The target was a DUF1871 domain-containing protein from Bacillaceae.

Target sequence: MNPIAKTNLQLADILMGWDPFRIGAGQYDTEMADIIQAVHETDNLETLVRKIRAIFELSFEELLPREEIEPIASALLAVKENSSCDLPFQR

Starting nanobody, numbered sequentially along the chain: EVQLVESGGGLVQAGGSLRLSCAASGSIFGILSMRWYRQAPGKQRELVASINSDGTTNYVDSVKGRFTISRDNAENTLYLQMNSLKPEDTAVYYCWDLIVGDRVQPYWGQGTQVTVSS

All structures and binding changes here were predicted by computer, and none was measured in the lab.

## Variant 1: CDR2 and CDR3

Swapping in D54S and L98R left the nanobody a weaker predicted binder than its parent, the starting design. Asp54 had hydrogen-bonded to the backbone of target Gly26, and Leu98 had rested against target Asp29. Arginine might have paired with that aspartate, but no reliable binding pose emerged, and neither swap could be singled out.

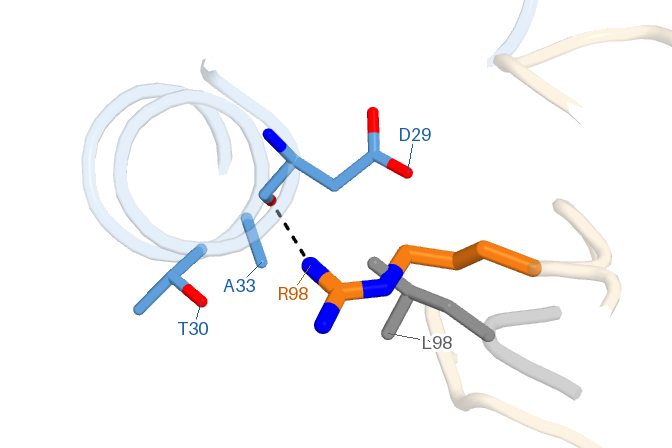
L98R beside target Asp29, Thr30 and Ala33, with the old side chain gray, the new one orange and target residues blue. Throughout, dashed lines are the polar contacts of just the one model drawn; the text goes by what most predictions agree on, which may be fewer bonds.

## Variant 2: CDR1 and CDR2

With S33E and N58Q, the binder was a weaker predicted hit than the parent. Ser33 had touched target Asp29 and hydrogen-bonded to it through its own backbone, while Asn58 had no steady contact. The variant's placement was uncertain, plausibly because glutamate brought a second negative charge beside Asp29.

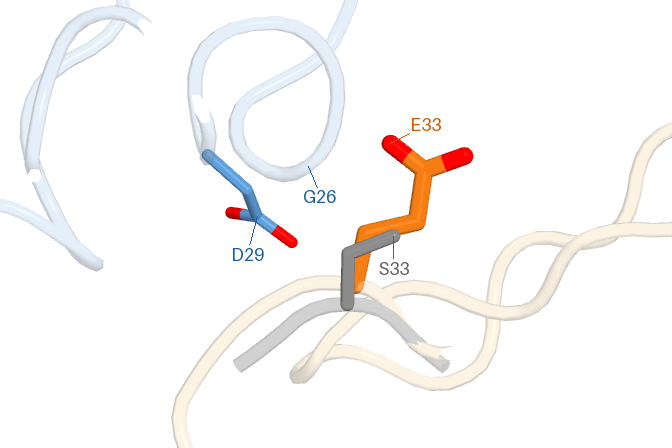
S33E near target Gly26 and Asp29, overlaid on the parent's pose.

## Variant 3: CDR1 and CDR3

For binding the target, S33D with V104A was predicted to be inferior to the parent, and the model could not place the variant reliably. Aspartate again put an acid where Ser33 had met target Asp29. Alanine shortened the side chain that had covered target Ala33 and Ile36, so repulsion or lost hydrophobic packing could have been responsible.

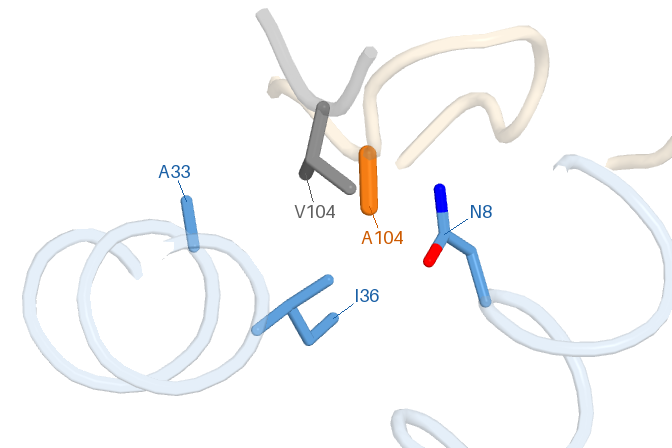
V104A with target Asn8, Ala33 and Ile36.

## Variant 4: CDR1 and CDR3

Introducing L32K and V100W weakened predicted binding. Leu32 had nestled against target Met16 and Met32, and Val100 against target Asn8 and Leu9. No convincing pose remained, perhaps because lysine carried a charge toward the methionines or because tryptophan needed more room than the target's helix allowed.

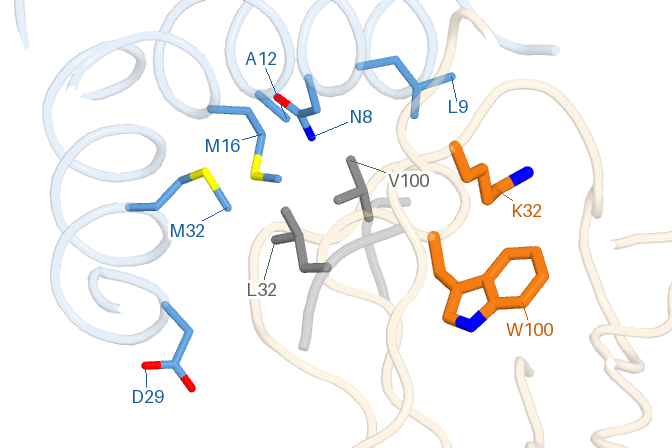
V100W and L32K among target Asn8, Leu9, Met16 and Met32.

## Variant 5: CDR1 and CDR2

The binder carrying S33D and S53A was a weaker modelled hit, with no dependable pose. Both serines had hydrogen-bonded to target Asp29, and Ser53 had also touched target Met16. Alanine removed a hydroxyl suited to the carboxylate, while aspartate added a charge likely to repel it.

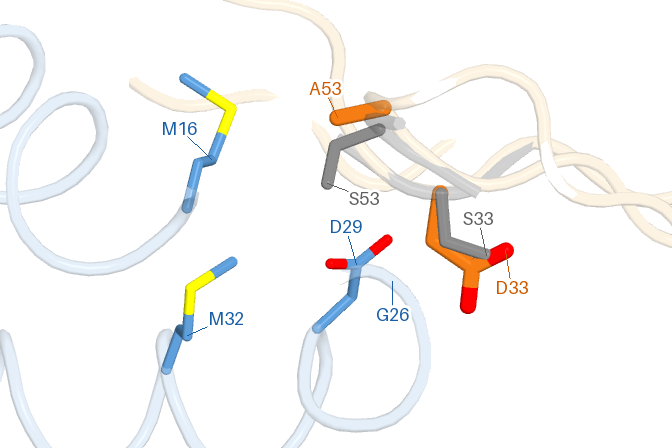
S53A and S33D near target Met16 and Asp29, overlaid on the parent's pose.

## Variant 6: CDR1 and CDR3

L32W and V104T made the binder inferior to the parent in the prediction, and its position was unresolved. Tryptophan may have crowded target Met16 and Met32, where Leu32 had fitted. Threonine kept the shape of Val104 but offered a hydroxyl to the nonpolar target residues Ala33 and Ile36.

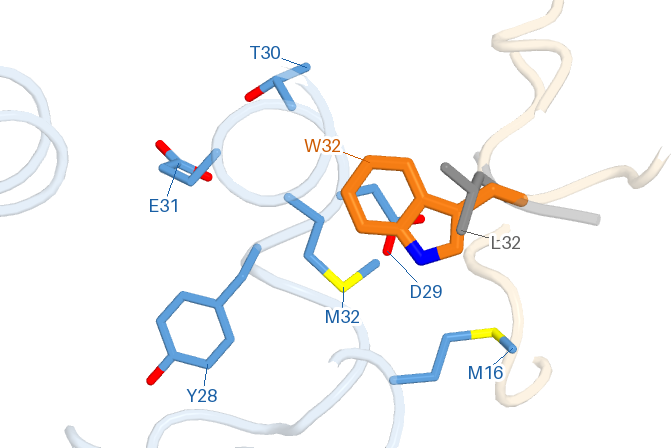
L32W near target Met16, Asp29 and Met32, overlaid on the parent's pose.

## Variant 7: CDR1 and CDR2

Swapping in G30K and S53H gave a stronger predicted binder. Gly30 had made no steady contact, whereas the long lysine side chain reached target Leu9 and Met16. His53 kept serine's hydrogen bonds to target Asp29 and its contact with Met16, and also packed against Asp29. Elsewhere, binder Leu98 gained contact with target Ala33.

Both swaps appeared to cover more surface while preserving the polar anchoring, though their shares could not be separated. This variant became the parent.

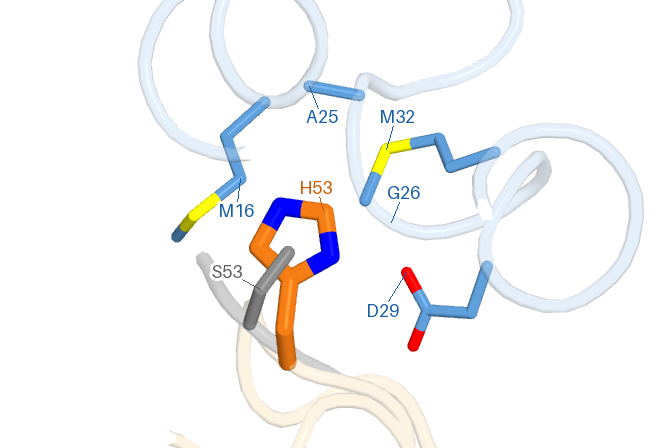
S53H with target Met16, Ala25, Gly26 and Asp29.

## Variant 8: CDR1

With K30F and S33Y, the binder was a far weaker predicted hit and had no trustworthy pose. Phenylalanine replaced the flexible lysine lying on target Leu9 and Met16. Tyrosine put a large ring where the small Ser33 had sat against target Asp29, which may have held the surfaces apart.

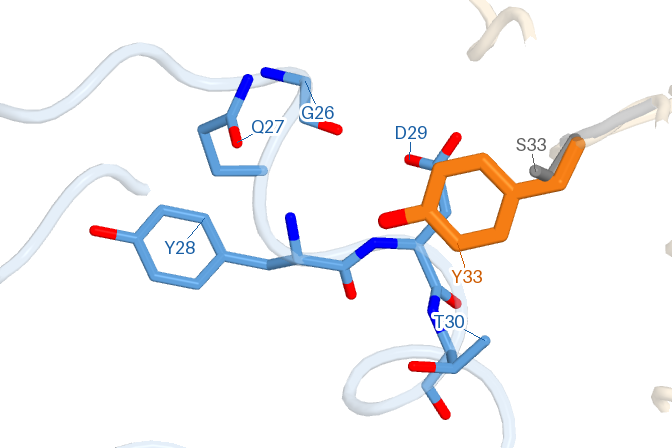
S33Y near target Gly26, Asp29 and Thr30, overlaid on the parent's pose.

## Variant 9: CDR1 and CDR3

In modelled binding, L32N with L98I was far inferior to the parent, and no pose was well supported. Leu32 had touched target Asp29 and Met32, and Leu98 target Asp29 and Ala33. Asparagine changed the polarity on one side of Asp29 and isoleucine moved a branch nearer the backbone on the other. Either could have spoiled the fit.

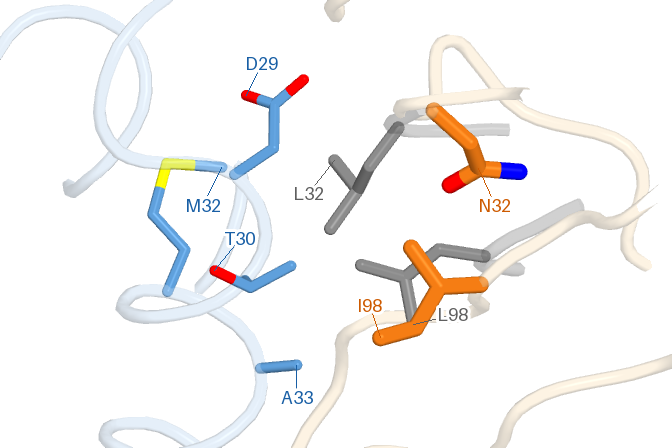
L98I and L32N near target Asp29, Met32 and Ala33, overlaid on the parent's pose.

## Variant 10: CDR1 and CDR3

Introducing L32H and V100H left a weaker predicted binder, which docked in a different pose. His32 lost leucine's contacts with target Asp29 and Met32 and found no steady replacement. His100 hydrogen-bonded to target Asn8 and touched Ala5, but gave up valine's contact with Leu9. The new hydrogen bond apparently did not make up for the lost packing.

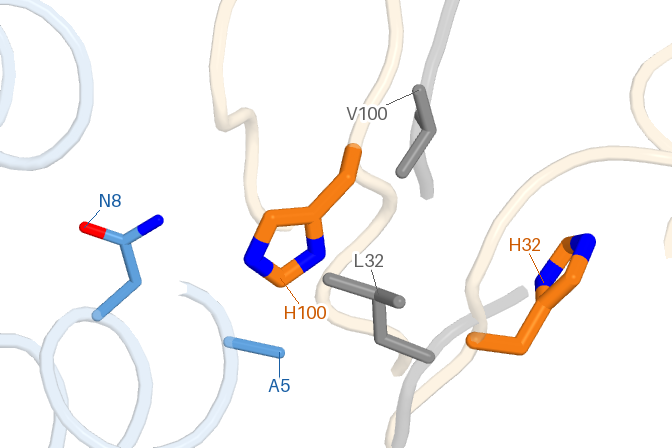
V100H and L32H with target Ala5 and Asn8, the parent overlaid on the new pose.

## Variant 11: CDR2 and CDR3

The binder with T56E and G101A was a comparable hit to the parent in the prediction. Glu56 hydrogen-bonded to target Gln27, which threonine had only grazed, and Ala101 kept glycine's backbone bond to target Asn8. Binder Val100 gained target Ala12, but binder Phe29 lost target Met1 and Ala5, and binder Asp102 lost its bond to target Asn2. Gains and losses seemed to cancel, and the parent was kept.

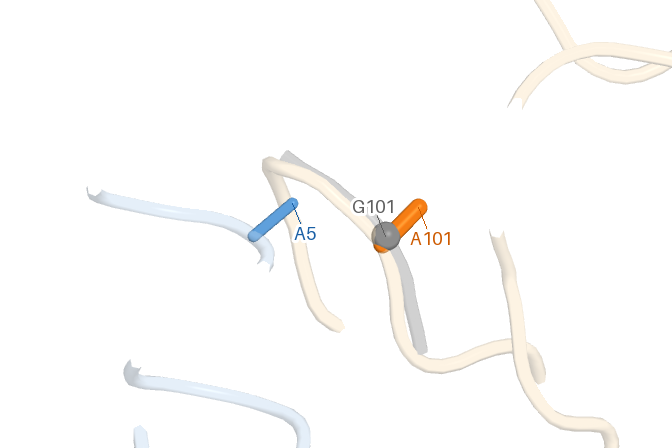
G101A beside target Ala5.

## Variant 12: CDR1 and CDR3

R35S with V100I was computed to bind less well than the parent. Ser35 lost arginine's faint contact with target Thr30, while Ile100 met target Asn8 and Leu9 just as valine had. These contacts did little to explain the decline, though losing a positive charge near the acidic target surface may have mattered.

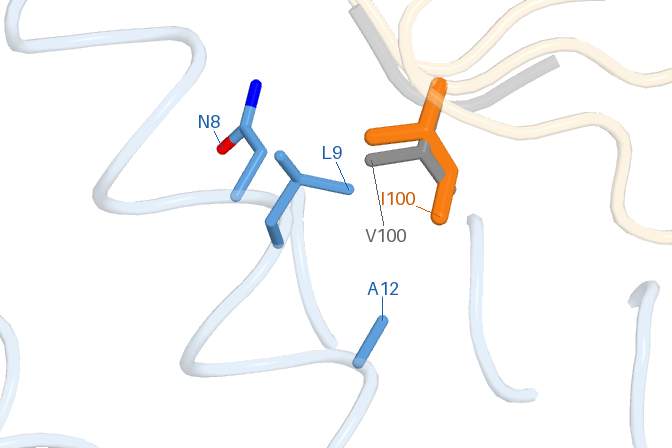
V100I with target Asn8, Leu9 and Ala12.

## Variant 13: CDR2 and CDR3

Swapping in H53Q and V100W left a far weaker predicted binder with no settled pose. Glutamine could still donate hydrogen bonds, but lacked the ring that had lain against target Met16 and Asp29. As in variant 4, tryptophan may have been too bulky for valine's place against target Asn8 and Leu9.

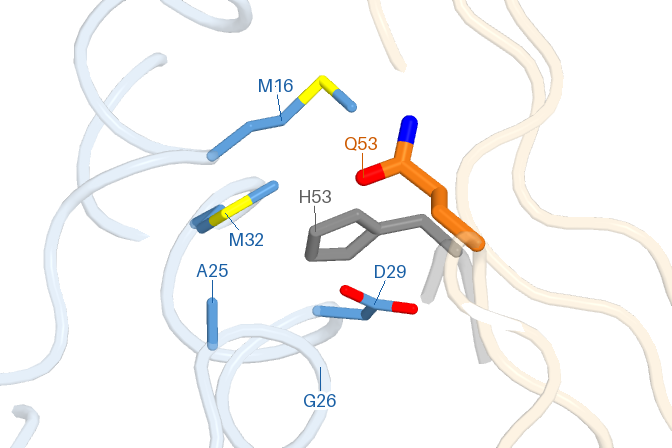
H53Q near target Met16, Ala25 and Asp29, overlaid on the parent's pose.

## Variant 14: CDR3

With L98F and D102E, the binder was a far stronger predicted hit. Phe98 met the same target residues as leucine, Asp29 and Ala33, with a broader face. Glu102 kept aspartate's hydrogen bond to target Asn2 and backbone bond to target Asn8, and its longer side chain also packed against Asn2.

Elsewhere, binder Lys30 formed a salt bridge with target Asp13, His53 bonded to the backbone of target Ala25, and Val100 reached target Ala12. Binder Phe29 lost target Met1 and Ala5, and Ser33 stopped packing against target Asp29. The pair seemed to have reseated the whole interface, and this variant became the parent.

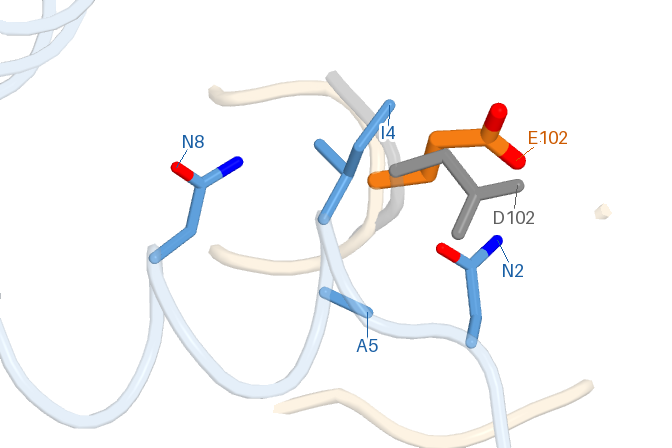
D102E with target Asn2, Ile4, Ala5 and Asn8.

## Variant 15: CDR3

For predicted binding, F98Y with E102D was far inferior to the parent and yielded no credible pose. Tyrosine added a hydroxyl to the ring lying on target Asp29 and Ala33, possibly with no room for it. Aspartate shortened the side chain reaching target Asn2, but earlier parents had docked with Asp102, which made tyrosine the likelier cause.

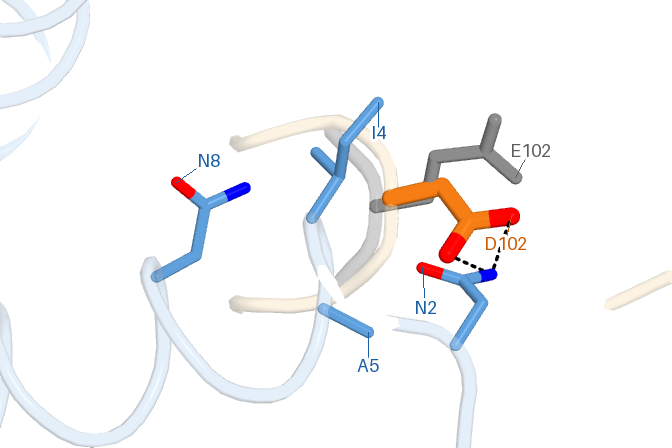
E102D with target Asn2, Ala5 and Asn8.

## Variant 16: CDR1 and CDR3

Introducing F29S and E102D weakened predicted binding. Ser29 packed against target Leu9, which phenylalanine had only brushed. Asp102 kept the hydrogen bonds to target Asn2 and Asn8 but lost glutamate's packing against Asn2. That loss may have contributed, although F29S could not be cleared. The surviving pose added to the suspicion of Tyr98 in variant 15.

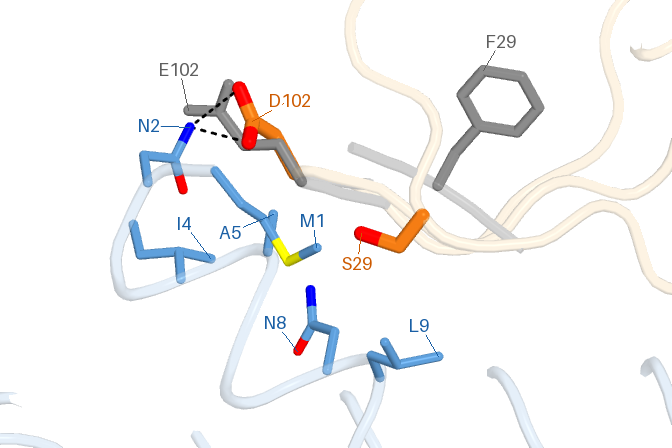
E102D and F29S with target Asn2, Asn8 and Leu9.

## Variant 17: CDR1

The binder with L32S and M34Q was a stronger modelled hit. Ser32 traded leucine's packing on target Met16, Asp29 and Met32 for a hydrogen bond to Asp29. Binder Val100 now reached target Met32, and His53 shifted its bond from the backbone of target Ala25 to that of Met16.

Serine's small size may have let the loops settle closer, as none of the larger replacements at position 32 had appeared in an improved variant. Neither Met34 nor Gln34 made steady target contact, but an indirect effect remained possible. This variant became the parent.

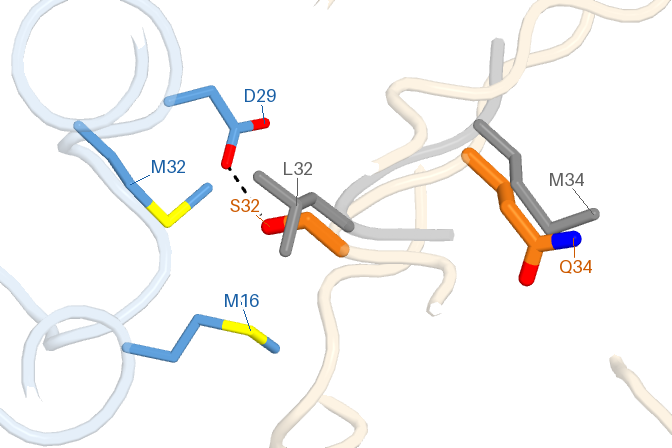
L32S and M34Q with target Met16, Asp29 and Met32.

## Variant 18: CDR1 and CDR3

I28F with F98V made the binder far inferior to the parent in predicted binding, with no reliable placement. Ile28 had lain against target Met1 and Leu9, where a rigid ring may have fitted poorly. Valine removed the broad face of Phe98, probably leaving target Asp29 and Ala33 less well covered.

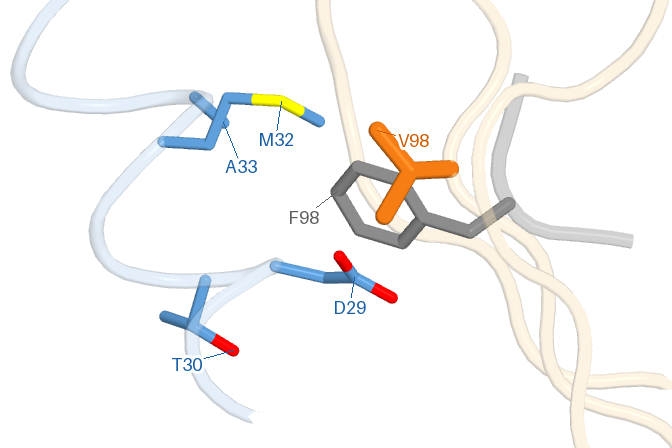
F98V with target Asp29, Thr30, Met32 and Ala33.

## What the predictions favored

Variant 17 was the best overall, carrying G30K, L32S, M34Q, S53H, L98F and D102E. It had a confidently modelled interface and was predicted to bind far better than the starting design.

Final sequence: EVQLVESGGGLVQAGGSLRLSCAASGSIFKISSQRWYRQAPGKQRELVASINHDGTTNYVDSVKGRFTISRDNAENTLYLQMNSLKPEDTAVYYCWDFIVGERVQPYWGQGTQVTVSS

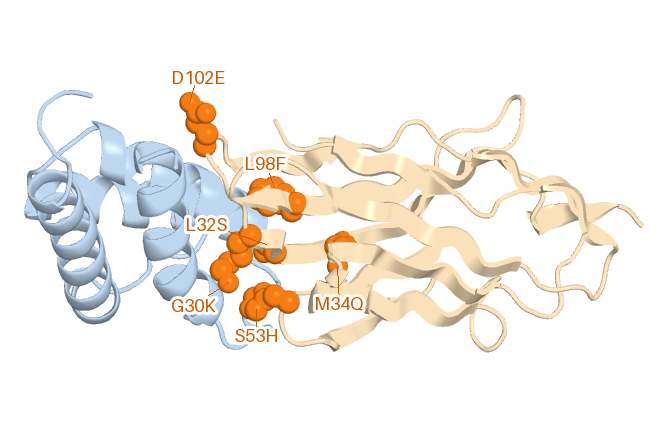
The final complex, with the target pale blue, the binder pale orange and the side chains changed from the start as orange spheres.

Because swaps came in pairs, preferences at single positions remained inferences. Around target Asp29, the predictions favored small hydrogen-bonding serines at binder positions 32 and 33, with phenylalanine at 98 covering Asp29 and Ala33. Near target Met16, they favored histidine at 53 and lysine at 30, which also paired with target Asp13.

Compact hydrophobic side chains carried much of the rest: Ile28 on target Met1 and Leu9, Val100 on target Asn8, Leu9, Ala12 and Met32, and Val104 on target Ala33 and Ile36. The backbone at binder positions 101 and 102 held target Asn8, and glutamate at 102 offered the length to both bond to and pack against target Asn2.

The predictions argued against acids or tyrosine at 33, lysine, asparagine or rings at 32, and anything larger than valine at 100. At 98, variants with arginine, isoleucine, valine and even tyrosine all lost a reliable pose.